User: The target is bacteriohemerythrin from Eubacteriales.

Target sequence: MLWDKTLETGIESIDAQHKELFRRIDLLTDQKNEKRTYEMLEFLEEYVRIHFNDEQALHQKSKYPKAAAHKSYHDAYVDIIKKLKERLKSDGDTLLVKMEVNKTVFGWLKDHILVHDKEFSRYYRSQK

Starting binder sequence: MSLEEVIKLLEELLQDVKEGKKTNAMMIVEMMARMDIDLIESARKDGFRSEEVDRILREVKEALN

The two are predicted to dock like this:
């Protein structure tokens, strides 16, 4: 998947993490192996943890008024990822589980990158 | 595996593709759709068959064009 400038927030550290996310998703998409679902969930869980910590630090430094709402979205996605990992263990790597993982990954990309992080970027730029 | 849940997810994907068209979300929606298409086609190799799934998948492919 190619990176598109319309995805950029204008905050270099956030954009770098988003680029790495797309790069990793492209690599996992090209892997035609039986562990692809598990590897995607493991990657997403690790990425979300690191990325949210970095963003929350920026939210605190800039006194972002919607930091608590943004954290709430972060927490909801962490919970969904945990539930998908449990479902993978109990149900196995079924077509339905694979499709649910895809919906979670790309739903998060849409909401997080295109809506929430751009909203923060507009606030951040207005303070400078 | 629940066929009804697979159909529901595909219907949601089709709606996402239609809503994402002509927006900055289209790149992300296209990635999701291509992955779901690959999953369904792989399941067909393993014997998965559904005319309703096939119809919706064709609509998704047409909407991506």

All structures and outcomes here come from prediction, not from experiment.

What does L10->A + E30->K do to the binder?

Advisor: The pair is predicted to improve binding and becomes the incumbent, the design that further trials build on and are compared with. In helix 1, L10 rests on target M99, a contact that the smaller alanine gives up. Position 30, in helix 2, has no stable contact before or after. Binder L9 gains target L95 and L96, and binder D16 reaches target K103, so helix 1 may sit differently. Neither replacement can be credited alone.

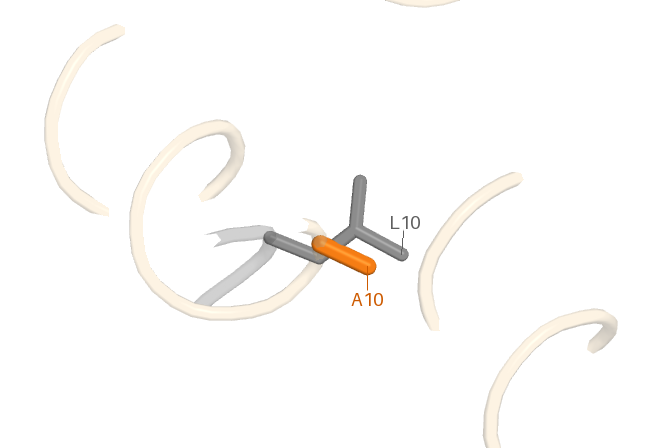
L10->A, with the old binder overlaid on the new pose and no target residue near enough to draw; close-ups show old side chains gray, new ones orange and target residues blue. In every panel, a dashed line is a polar contact in that particular model; a bond that most other predictions lack is treated as absent in the text.

User: What about M26->L + A43->G?

Advisor: Binding is predicted to be much weaker, and no reliable pose emerges. These helix 2 residues only graze the target, M26 at D4 and A43 at L95, which explains little. Glycine might destabilize the helix, but its effect is not isolated.

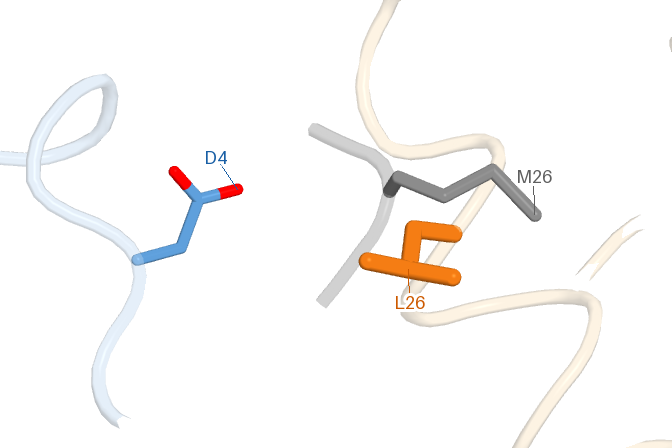
M26->L overlaid on the earlier pose, with target D4.

User: How does M27->W fare?

Advisor: It is predicted to impair binding severely. Binder M27, early in helix 2, lies against target M1, W3, D4, L7 and F22. Tryptophan keeps D4, L7 and F22 but loses M1 and W3, suggesting that a rigid ring follows the target's N-terminal loop less well than flexible methionine.

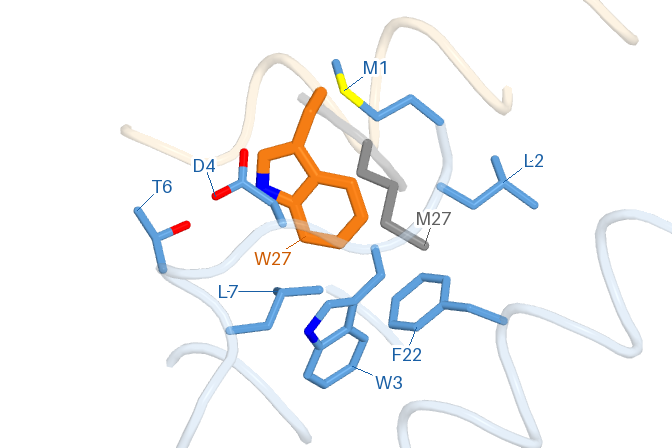
M27->W with target M1, W3, D4, L7 and F22.

User: And M35->K?

Advisor: This variant is predicted to bind more weakly. In the middle of helix 2, M35 touches target T29, M40, N102 and F106. Lysine forms a salt bridge and a hydrogen bond with target D26 but leaves M40 and N102. The new polar contacts apparently do not repay the lost packing.

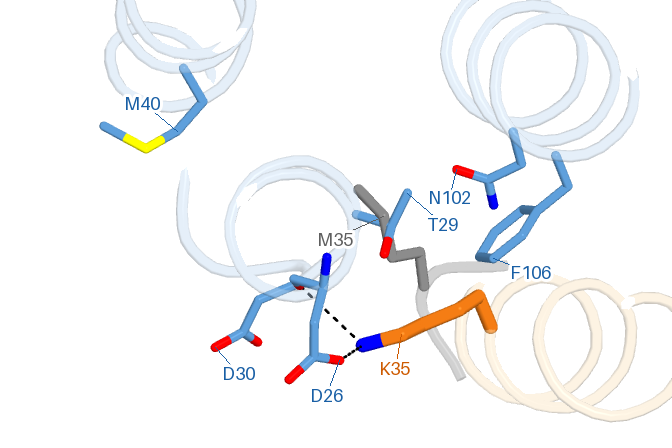
M35->K with target D26, T29, M40, N102 and F106.

User: What happens with L13->I?

Advisor: Predicted binding becomes far weaker. L13, in helix 1, only brushes target M99, and isoleucine has no lasting contact. Binder L9 also loses target L95 and L96, and binder D16 loses target K103. Branching next to the backbone may shift the helix.

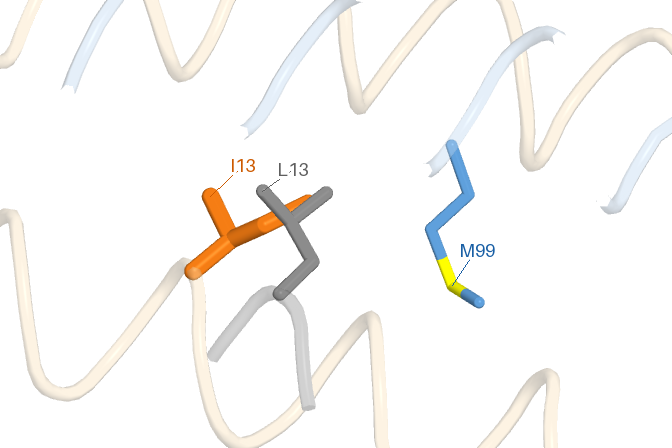
L13->I with target M99.

User: What does L9->V + L39->R do?

Advisor: It is predicted to impair binding greatly, leaving no dependable pose. Binder L9 covers target L95, L96 and M99, while L39, in helix 2, meets target L95 and K98. Valine shortens one hydrophobic side chain and arginine puts a positive charge near K98; either could be responsible.

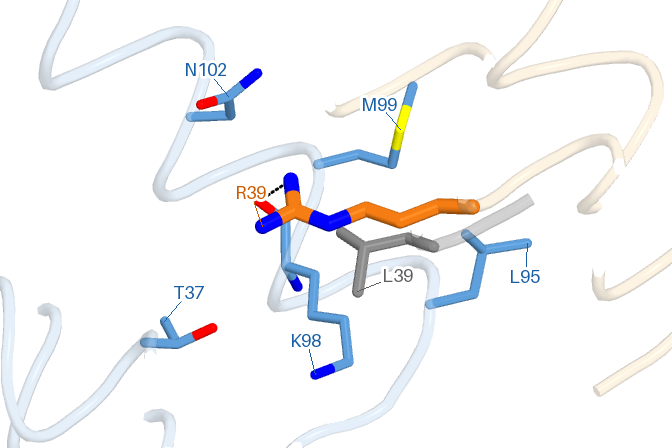
L39->R with target T37, L95, K98, M99 and N102.

User: How about T23->N?

Advisor: The binder is predicted to bind much more weakly. T23, at the end of helix 1, has only a glancing contact with target K110, and asparagine has no stable one. Binder D16 loses target K103, and binder D38 loses its salt bridge to target R36. The small local change does not explain so large an effect.

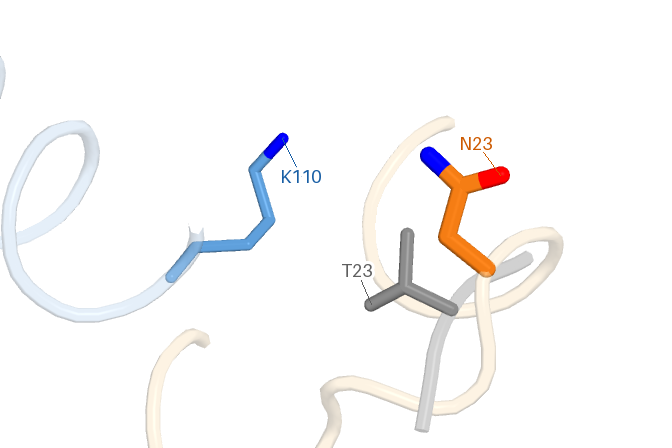
T23->N with target K110.

User: And L9->S + M35->L?

Advisor: Together they are predicted to impair binding. Small, polar serine keeps target M99 but loses L95 and L96. Leucine at 35 retains target T29, N102 and F106 but not M40. Both reduce hydrophobic contact, so either may contribute.

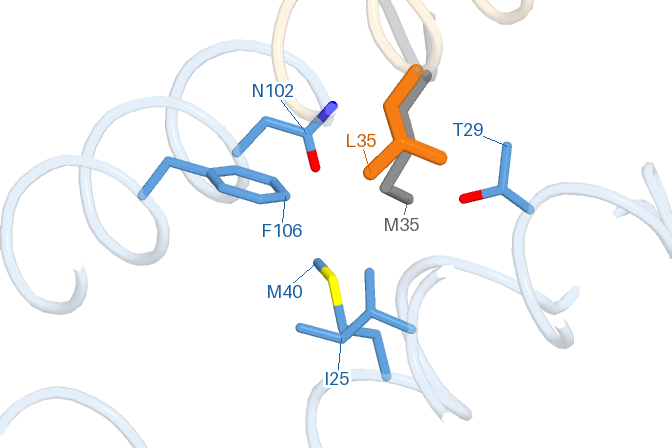
M35->L with target I25, T29, M40, N102 and F106.

User: What comes of L9->W + I40->F?

Advisor: Weaker binding is predicted. Despite its size, tryptophan holds only target M99, losing L95 and L96. In helix 2, I40 touches M99, whereas phenylalanine finds no steady partner. Aromatic rings may fit this patch less well than aliphatic chains, though neither is tested alone.

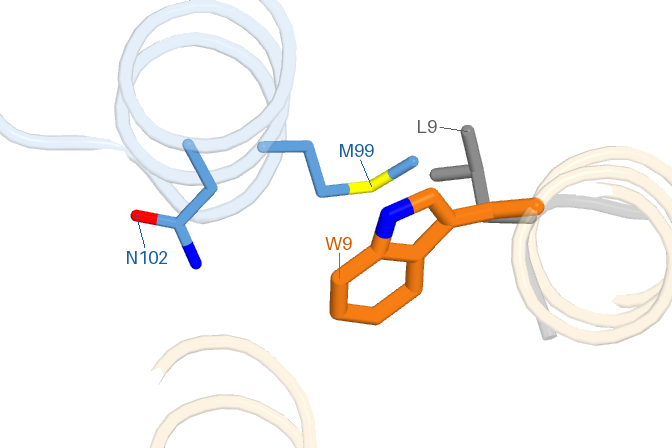
L9->W with target M99 and N102, the old binder overlaid on the new pose.

User: What about M35->I + L39->N?

Advisor: The pair is predicted to weaken binding sharply, and the pose is uncertain. Isoleucine is shorter than the methionine that reaches target M40, and asparagine puts a polar group where leucine meets target L95 and K98. Either could undermine helix 2's fit.

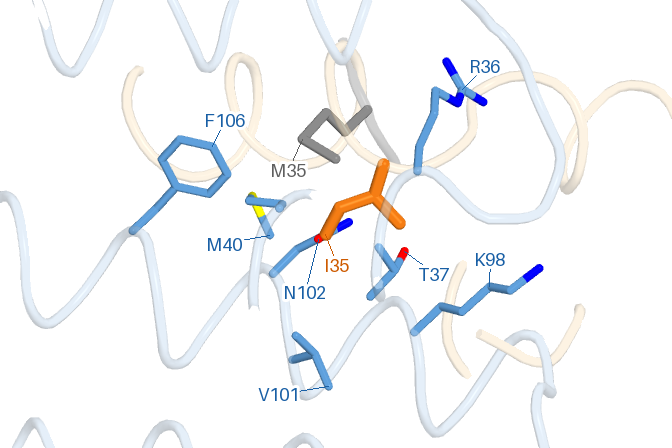
M35->I overlaid on the earlier pose, with target M40, N102 and F106 among its neighbors.

User: How does L39->Q + A43->I turn out?

Advisor: It is predicted to bind far more weakly, with no trustworthy pose. Glutamine removes leucine's hydrophobic surface beside target L95 and K98, and isoleucine adds bulk where alanine just skims L95. Polar replacements at 39 consistently accompany large losses, but always alongside another replacement.

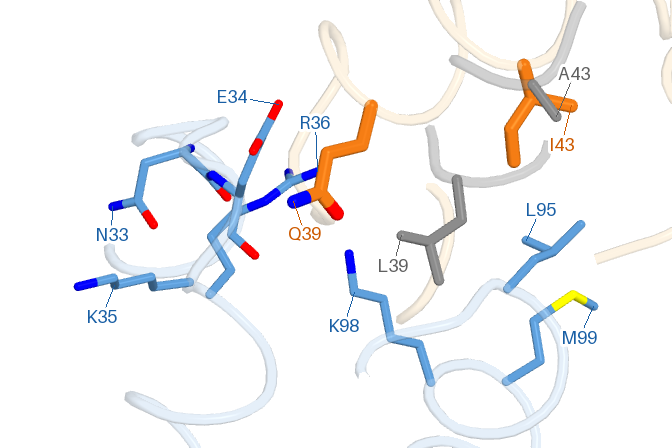
L39->Q + A43->I overlaid on the earlier pose, with target R36, L95, K98 and M99.

User: And M31->N + M32->Q?

Advisor: These are predicted to impair binding heavily, and no convincing pose results. In helix 2, M31 contacts target M1, F22, I25, D26 and F106, and M32 contacts target N102 and F106. Polar amides probably suit this largely hydrophobic surface poorly.

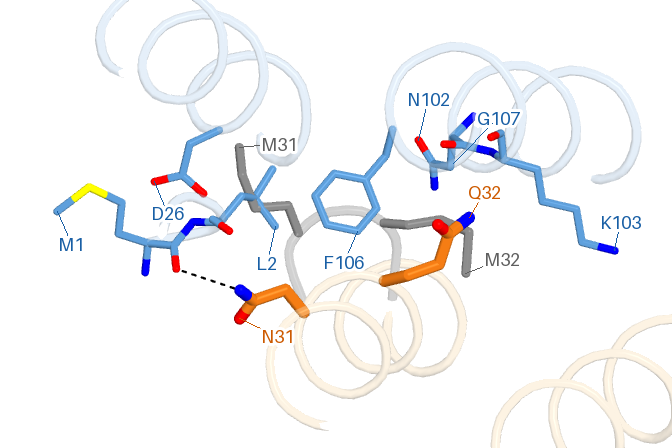
M31->N + M32->Q with target M1, D26, N102 and F106.

User: What does M32->F do?

Advisor: Predicted binding is much weaker. Phenylalanine keeps target N102 and F106 and adds I25, V105 and L109. However, binder D16 loses its salt bridge to target K103, and binder N24 its backbone hydrogen bond to target T6. The ring may gain local contact by displacing the rest of the binder.

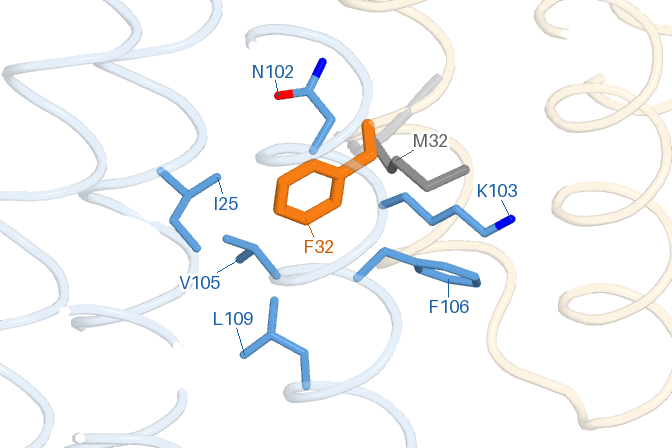
M32->F with target I25, N102, V105, F106 and L109.

User: What about M27->G + M35->Q?

Advisor: The combination is predicted to impair binding strongly. Glycine gives up methionine's broad contact with the target's N-terminal region and F22, merely grazing L2 and D4. Glutamine keeps target T29, N102 and F106 but loses M40, as lysine and leucine do. The two effects cannot be separated.

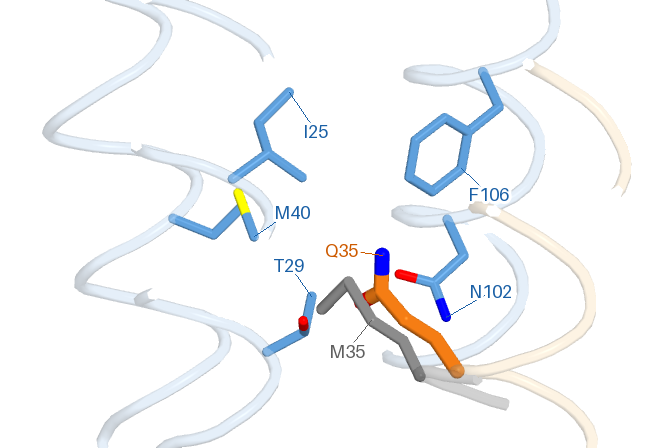
M35->Q with target I25, T29, M40, N102 and F106.

User: How does N24->G + D36->N fare?

Advisor: It is predicted to bind more tightly and becomes the incumbent. In the loop between helices 1 and 2, glycine loses N24's backbone hydrogen bond to target T6. In helix 2, N36 keeps aspartate's contact with target M99 and hydrogen bond to target N102. These contacts do not explain the gain. Glycine may ease the turn, or a neutral amide may be easier to bury.

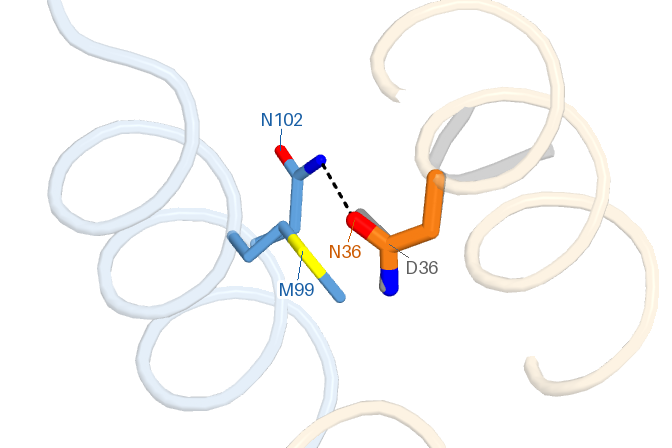
D36->N with target M99 and N102.

User: And G20->A?

Advisor: This replacement is predicted to improve binding, and the variant takes over as incumbent. G20, late in helix 1, has no stable target contact, while A20 forms a backbone hydrogen bond with target K110. Binder L9 also regains target L95 and L96, lost in the previous trial. Alanine favors helices and may steady this backbone.

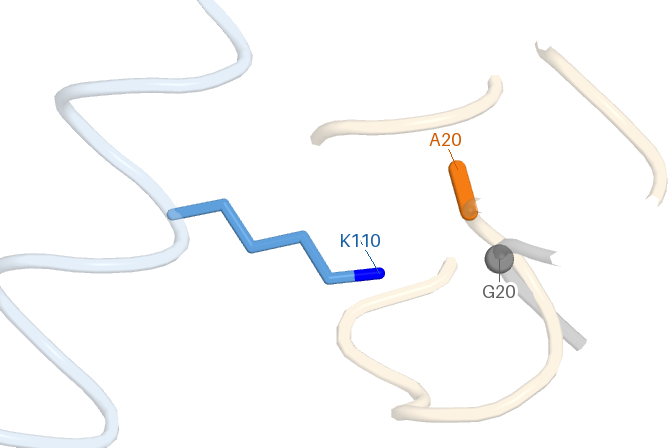
G20->A with target K110, the old binder overlaid on the new pose.

User: What happens with D38->E + I40->V?

Advisor: The variant is predicted to bind more weakly. In helix 2, glutamate preserves D38's salt bridges to target K32 and R36, but positions 38 and 35 both stop packing against R36. Valine still touches target M99. Side-chain length may matter at either position even when the chemistry is conserved.

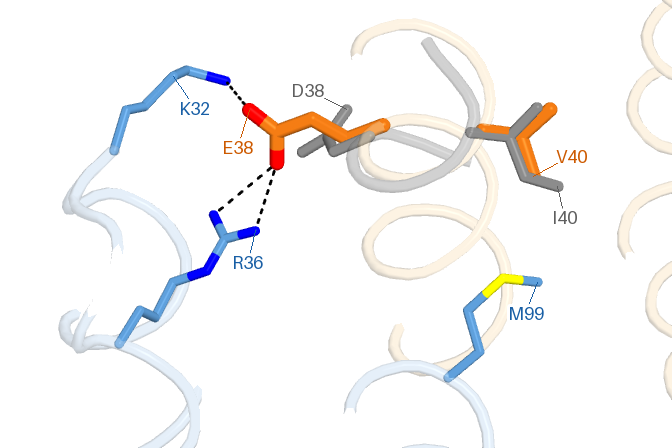
D38->E + I40->V with target K32, R36 and M99.

User: What about G24->A + A25->D?

Advisor: Binding is predicted to be far weaker. In the binder's loop, A24 touches target K110 but loses glycine's backbone hydrogen bond to it. D25 gives up alanine's contacts with target L7 and K110 and only brushes L114. Hydrogen bonds from binder A20 and T23 to K110, and from binder M26 to target D4, also disappear. The turn may be distorted by either replacement.

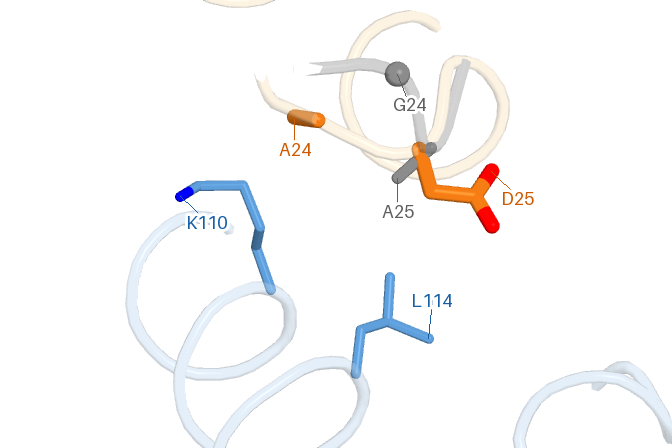
G24->A + A25->D with target K110 and L114, the old binder overlaid on the new pose.

User: Which design is best overall?

Advisor: The incumbent carrying L10->A + G20->A + N24->G + E30->K + D36->N is predicted to bind much more tightly than the starting design, with a confidently modelled interface.

Its sequence is: MSLEEVIKLAEELLQDVKEAKKTGAMMIVKMMARMNIDLIESARKDGFRSEEVDRILREVKEALN

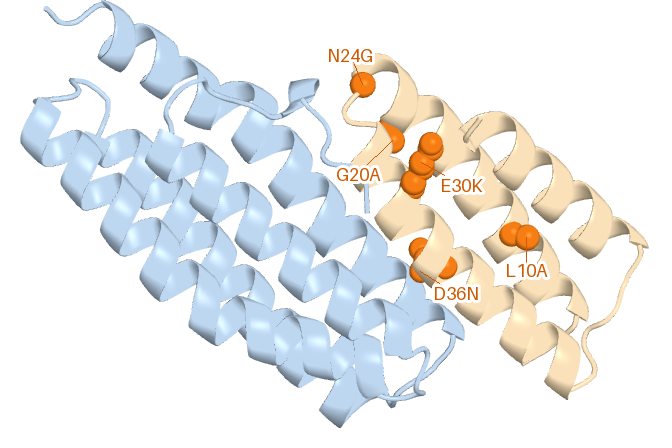
The final complex, with the target pale blue, the binder pale orange and side chains that differ from the start as orange spheres.

User: What does this target want from a binder?

Advisor: The predictions favor a hydrophobic helix 2 face with flexible side chains. Binder M27 covers the target's N-terminal loop, I28 and M31 meet target F22 and F106, M32 lies on F106, and M35 reaches target M40. Binder L9, L39 and I40 supply aliphatic contact to the patch formed by target L95, L96 and M99.

Around that core, they favor acidic binder residues facing target bases: D16 opposite K103, and D38 opposite K32 and R36. Binder N36 hydrogen-bonds to target N102, and a compact turn with A20, T23, G24 and A25 holds target K110.

They disfavor tryptophan at binder position 27, phenylalanine at 32, lysine at 35, isoleucine at 13 and asparagine at 23. Paired replacements also caution, less conclusively, against polar residues at 31, 32 and 39, resizing L9, and enlarging or charging the loop at 24 and 25.